Nanobody variants against a cupin domain

The target was a cupin type-2 domain-containing protein, or possibly one domain of it, and the binder was a nanobody of 124 residues.

Target sequence: MAAQVFLKRGCVVASHRHESEQLTYILEGSLEFTLPSGKVRVGEGQVLVIPSNMEHGAMALEDTLDLDIFSPIREGWLTGQDHYLRRER

Starting nanobody: QVQLQESGGGLVQTGGSLRLSCKASGRTSSIKTTAWSRQAPGKQREFVASIWVSFGTEYYSGSVKGRFTVSRDNAKETVYLQMNDLKPEDSAVYYCAALRYVVAGWTAGEADYWGRGTQVTVSS

Computed backbone of the complex, before any changes:
Amino acid sequence: MAAQVFLKRGCVVASHRHESEQLTYILEGSLEFTLPSGKVRVGEGQVLVIPSNMEHGAMALEDTLDLDIFSPIREGWLTGQDHYLRRER
Amino acid sequence: QVQLQESGGGLVQTGGSLRLSCKASGRTSSIKTTAWSRQAPGKQREFVASIWVSFGTEYYSGSVKGRFTVSRDNAKETVYLQMNDLKPEDSAVYYCAALRYVVAGWTAGEADYWGRGTQVTVSS
Repeated sequence: MAAQVFLKRGCVVASHRHESEQLTYILEGSLEFTLPSGKVRVGEGQVLVIPSNMEHGAMALEDTLDLDIFSPIREGWLTGQDHYLRRER
Repeated sequence: QVQLQESGGGLVQTGGSLRLSCKASGRTSSIKTTAWSRQAPGKQREFVASIWVSFGTEYYSGSVKGRFTVSRDNAKETVYLQMNDLKPEDSAVYYCAALRYVVAGWTAGEADYWGRGTQVTVSS
């Protein structure tokens, strides 16, 4: 499953965890992630891989457009997806 | 068609709490994201919080971080906004919004469906 997320500066992603592995690719801006290992800044053109069931949260350090890709074990997720990505208009 | 109905608004003192509800009805299986926005008099509508239905990921504006919590009851098709430690600047009409796509942290103009709003007034 893939999602395009726009976060205005100062917006917060609440800390959580999920079974799916997450790949976060920052298209524009930067996020500060809070992980069990500490805080990590991920900026434009950088990628963070969040392993299955790892607690993570984030804060937008500036207006940020990120692309999150989740790899769940479900039919069809890694091939021809029906999900749409929308950029902020 | 999807209809959204907010409830739970009212008058509360500074430091108080309110819980808003947004009940969705109609073709709700198409909803991927549910959000709360607010508009104070003379201000533009602003993002407050949202929840991604599939994963339950919660997003917050910086202004409400740590004070507000968004949640969803999938069985009731209802999204809640628990507002704690309310301040006079939180006074606004609160709107529930829904999108048929996976999008978060967006502007109010991008929602596919809107509720009618519920007034929250925080007295000093």

The site lay mostly on strands near the target's N-terminus, taking in A3, V5, F6, L7 and G10 through V13, along with nearby A14, H16 and F70. The starting nanobody met it with CDR2, CDR3 and several framework residues, combining hydrophobic contacts with hydrogen bonds between the two backbones. Numbering runs sequentially along each chain rather than by an antibody scheme.

Every structure and binding effect described here was computed, and none was measured. Each variant was built on the current lead, initially the starting nanobody, and compared with it. All mutations were in the binder.

1. K32R, F55L and T57I together gave a better predicted binder. In CDR2, F55 had rested against target F70, and the leucine kept that contact while also reaching M1. I57 lay against target H16, as the threonine had, but with an entirely nonpolar side chain. Position 32, in CDR1, had no lasting contact either way. The nanobody also settled differently: its V102 moved from target A3 to V5 and formed a backbone hydrogen bond with F6, and its A104 formed one with K8, although its G62 lost the bond to G10. Closer backbone pairing along CDR3 may have helped, but no single mutation could be credited. This variant became the current lead.

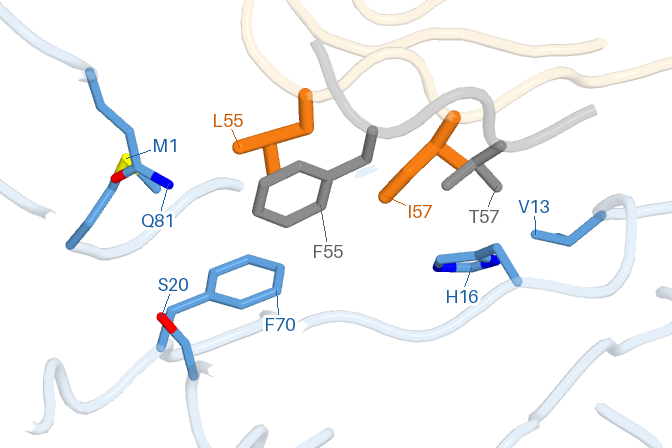
F55L and T57I near target M1, H16 and F70, with old side chains in gray, new ones in orange and target residues in blue. Here and below, any dashes link polar atoms that lie close in one sampled model; the text counts only contacts that most of the models share.

2. With S54R, I57H and A104I, the nanobody was a far poorer predicted binder. It could not be placed reliably on the target, so only the old contacts offered clues. S54 had made no persistent contact, and I57 had leaned on target H16. A104, in CDR3, had hydrogen-bonded through its backbone to target F6 and K8 while nestling against L7 and C11. A branched isoleucine may have been too bulky for so close an approach, though the CDR2 mutations could also have contributed.

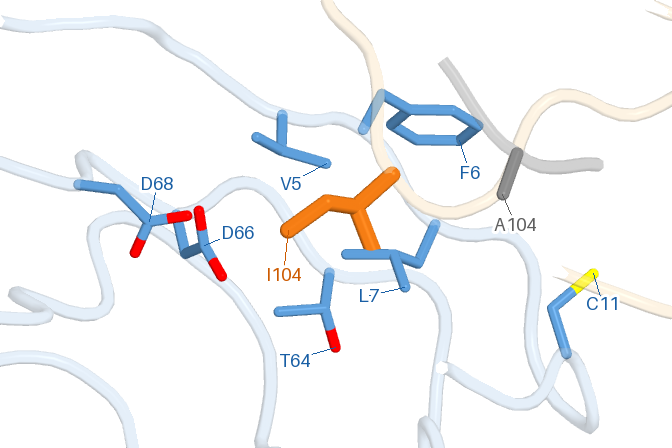
A104I, laid onto the earlier design's pose, beside target V5, F6, L7 and C11.

3. The pair E58A and V103R made a better predicted binder. Position 58 in CDR2 kept its backbone hydrogen bond to target A14, an interaction that needs no glutamate side chain. In CDR3, V103 had only grazed target F6, whereas arginine lay against it, as its long chain and flat guanidinium group can do with an aromatic ring. Binder W52 also gained contact with target M1. The fuller contact with F6 was a plausible source of the gain, and both mutations were carried forward in the current lead.

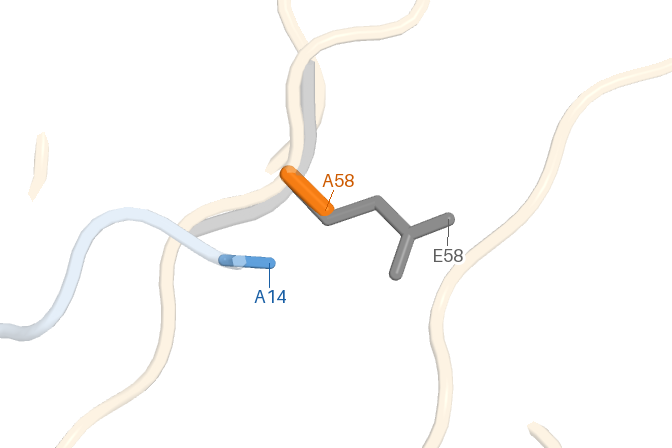
E58A beside target A14.

4. Y59L combined with A104K produced a much poorer predicted binder, for which no dependable pose emerged. Y59, in CDR2, had covered a hydrophobic patch formed by target V5, L7 and V13, and leucine offered less surface to span it. Lysine put a long, charged side chain where alanine had sat close to target C11 and bonded to the backbone of F6 and K8. Either change might have disrupted the interface.

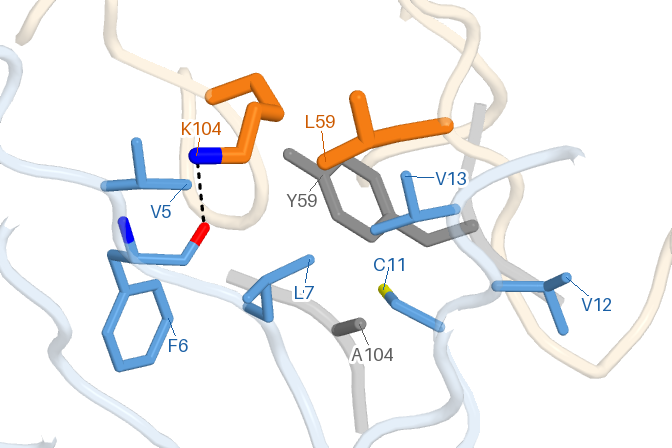
Y59L and A104K with target V5, F6, L7, C11, V12 and V13.

5. Next came V102Y and R103K, and the result was a far poorer predicted binder. V102 had touched target V5 and hydrogen-bonded to the backbone of F6; the tyrosine lay against M1 and A3 instead. K103 only brushed target Q4, giving up arginine's contact with F6 despite carrying the same charge. Binder A104 also lost its bond to K8 and its contact with C11. CDR3 seemed to have peeled away from the strand, and new contacts from binder W52 to V5, and I57 to H18 and F70, did not compensate.

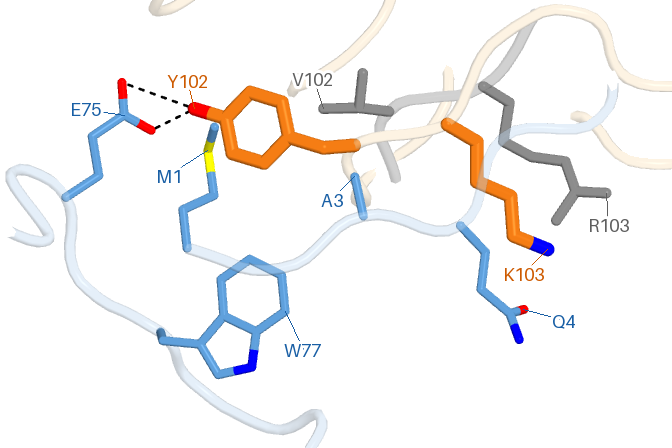
V102Y and R103K near target M1, A3 and Q4, with the old binder laid onto the new pose.

6. The CDR3 mutations W106I and T107S yielded a better predicted binder. Neither old residue had held a contact with the target, and both new ones only skimmed K8. The clearer change came further along the loop, where binder E110 formed a salt bridge with target K8. The smaller side chains may have let the loop bring those opposite charges together. This variant took over as the current lead.

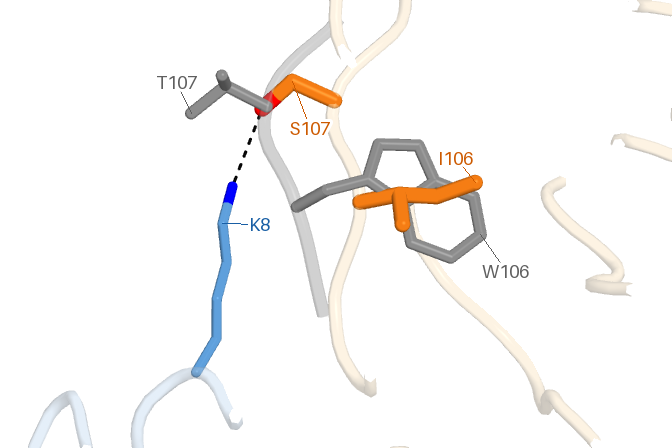
W106I and T107S near target K8, with the old binder laid onto the new pose.

7. The variant carrying Y59V and R103I was a much poorer predicted binder. Of tyrosine's target partners V5, L7 and V13, the short valine reached only V13. I103 made just glancing contact with target Q4 and F6. The nanobody moved, with its W52 losing M1 and A3, and its V102 slipping from V5 to A3. Both new residues were hydrophobic, but they apparently lacked the reach of those they replaced.

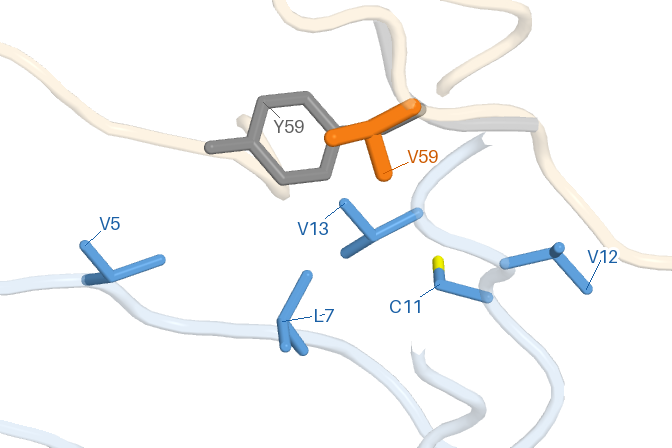
Y59V with target V5, L7, C11, V12 and V13.

8. Y59F and G105L led to a far poorer predicted binder. Phenylalanine preserved the contacts with target V5, L7 and V13. In CDR3, G105 had lightly touched target K8 and C11, while leucine pressed against K8 and made a backbone hydrogen bond to F6. The binding position changed, however: binder V102 lost both V5 and its bond to F6, and A104 lost its bond to K8. Replacing a flexible glycine may have upset the loop's alignment, although a role for the missing tyrosine hydroxyl could not be excluded.

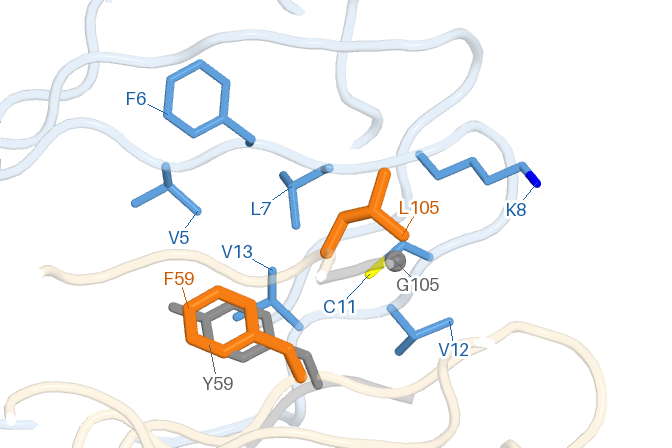
Y59F and G105L along target V5, F6, L7, K8, C11, V12 and V13.

9. Introducing S54V in CDR2 and R100K in CDR3 gave a poorer predicted binder. Neither position had a sustained contact with the target before or after, so the contacts did not explain the decline.

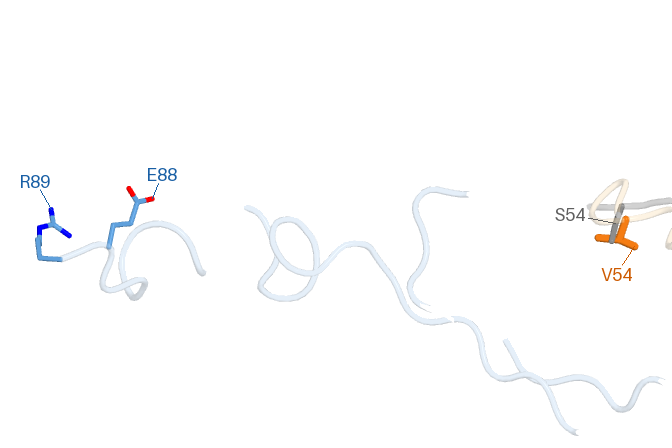
S54V with target E88 and R89.

10. A58H together with S107D made for a poorer predicted binder. Histidine retained the backbone hydrogen bond to target A14 and added no new partner. Aspartate turned serine's faint contact with target K8 into a salt bridge. That looked favorable in isolation, but K8 already had binder E110 as a partner, and another acid may have added little to offset the cost of shedding its water. The histidine could equally have been responsible.

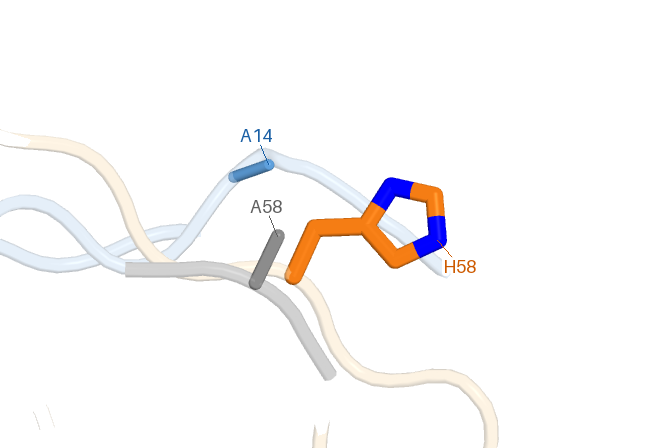
A58H beside target A14.

11. After L55Y, R103S and S107T, the nanobody was a poorer predicted binder. Y55 kept leucine's contact with target M1 but lost F70, and the short S103 scarcely reached F6. T107 no longer touched target K8, and the salt bridge from binder E110 disappeared. Threonine at 107 had also coincided with the absence of that bridge in earlier leads, suggesting that serine suited the loop better, though the three mutations were not separated.

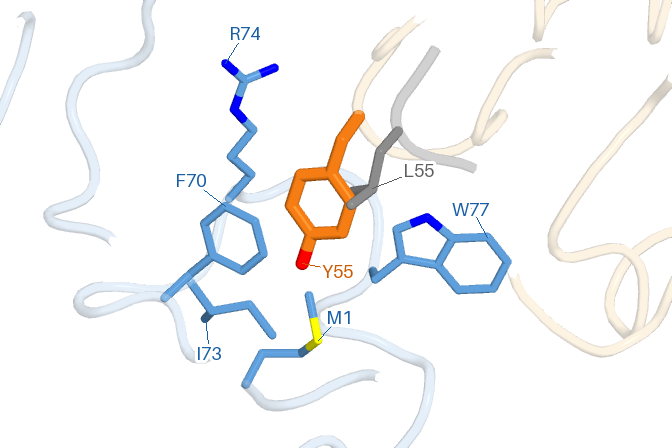
L55Y near target M1 and F70.

12. W52P and Y59V, both in CDR2, gave a far poorer predicted binder, and its placement on the target was uncertain. W52 had spread across target M1, A3 and F70, and Y59 across V5, L7 and V13. Removing both aromatic side chains probably stripped away much of the hydrophobic interface, and proline may also have distorted the binder's backbone.

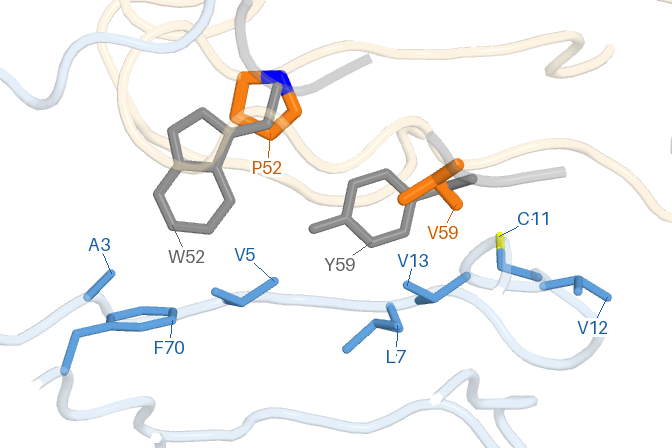
W52P and Y59V with target A3, V5, L7, V13 and F70.

13. The combination of R103M and S107D was a much poorer predicted binder. Methionine still lay against target F6, and aspartate again replaced a light touch on K8 with a salt bridge. The contacts alone did not account for so large a decline. Both mutations made CDR3 more negative, and the guanidinium group may have mattered beyond simple contact, but these remained conjectures.

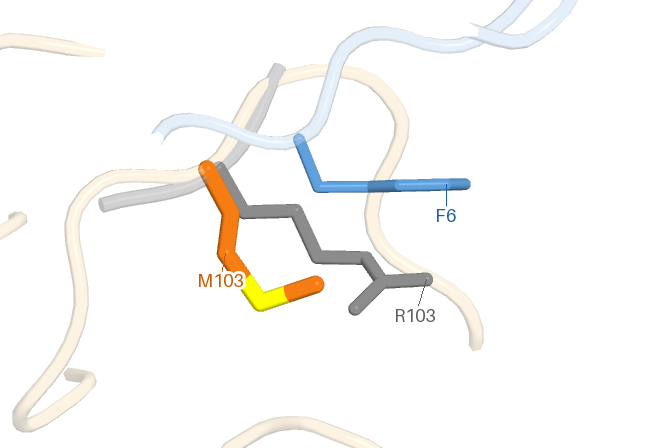
R103M beside target F6.

14. With S29P, A104V and I106P, the variant was a far poorer predicted binder. Position 29 in CDR1 stayed clear of the target. V104 touched target V5, but lost alanine's backbone bonds to F6 and K8 and its contacts with L7 and C11. P106 sat more firmly against K8 than isoleucine had, yet the nanobody was displaced and its E110 lost the salt bridge. Even valine may have been too large at 104, although proline could also have reshaped the loop.

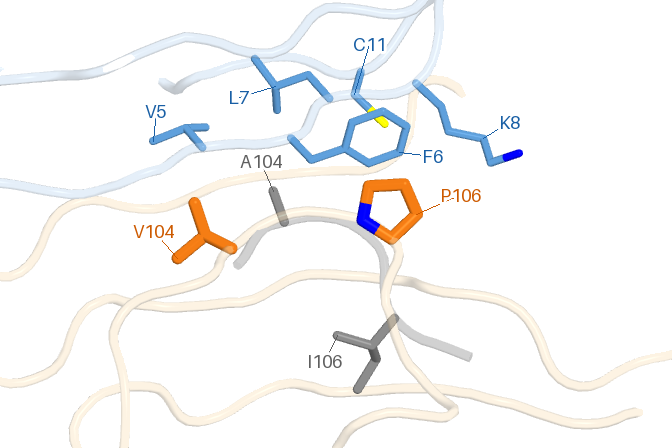
A104V and I106P along target V5, F6, L7, K8 and C11, with the old binder laid onto the new pose.

15. S29D, R103V and A104Y resulted in a much poorer predicted binder, with no trustworthy model of the complex. S29 had made no stable contact. Returning 103 to valine removed the arginine that had rested on target F6, while tyrosine put a large ring where A104 had fitted beside L7 and C11. Crowding there was a plausible cause, consistent with the other enlargements at 104.

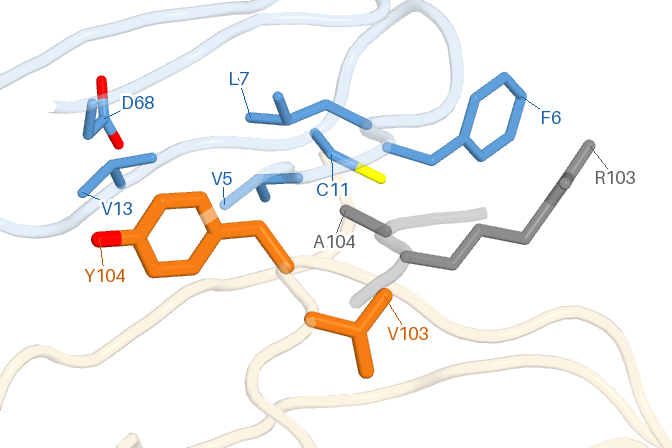
A104Y and R103V with target V5, F6, L7, C11 and V13.

16. The CDR2 mutations S54F, L55N and I57T produced a far poorer predicted binder. F54 reached target M1 and F70, which serine had not, while the polar N55 left those residues for H18. T57 stayed against target H16 and added a hydrogen bond to it. Across the interface, binder V102 lost its backbone bond to F6 and A104 lost contact with C11. The new CDR2 contacts seemed to come at the expense of the fit of CDR3.

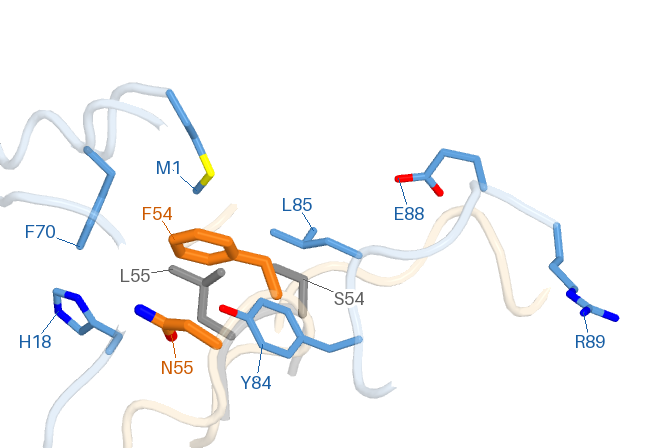
L55N and S54F near target M1, H18 and F70.

The best design overall was variant 6, carrying K32R, F55L, T57I, E58A, V103R, W106I and T107S. It was a far better predicted binder than the starting nanobody, and its interface was modelled with confidence.

Final nanobody: QVQLQESGGGLVQTGGSLRLSCKASGRTSSIRTTAWSRQAPGKQREFVASIWVSLGIAYYSGSVKGRFTVSRDNAKETVYLQMNDLKPEDSAVYYCAALRYVRAGISAGEADYWGRGTQVTVSS

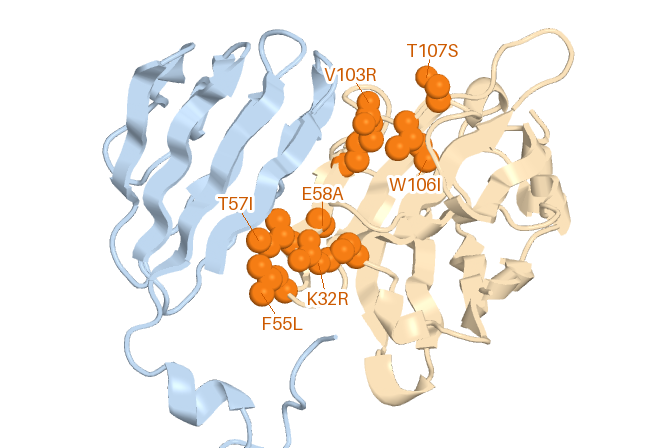
The whole final complex, with the target in pale blue, the binder in pale orange and side chains that differ from the start as orange spheres.

For this target, the predictions favored backbone pairing supported by well-fitted hydrophobic side chains. Binder A58, Y60 and G62 hydrogen-bonded to the backbone of target A14, V12 and G10, while framework F47 and K65 lay against C11 and V12. In CDR2, the preferred residues were the large aromatics W52, over target M1, A3 and F70, and Y59, over V5, L7 and V13, with aliphatic L55 against M1 and F70 and I57 against H16.

In CDR3, the predictions favored compact V102 and A104 pairing with the target backbone at F6 and K8, a long arginine at 103 against F6, and glycine at 105. I106 and S107 accompanied the salt bridge from binder E110 to target K8. Since mutations always came in groups, these preferences were inferences. The changes to avoid appeared to be added bulk at 102, 104 or 105, smaller residues at 52 or 59, replacement of R103, aspartate at 107, and any new contact gained at the cost of CDR3's backbone pairing.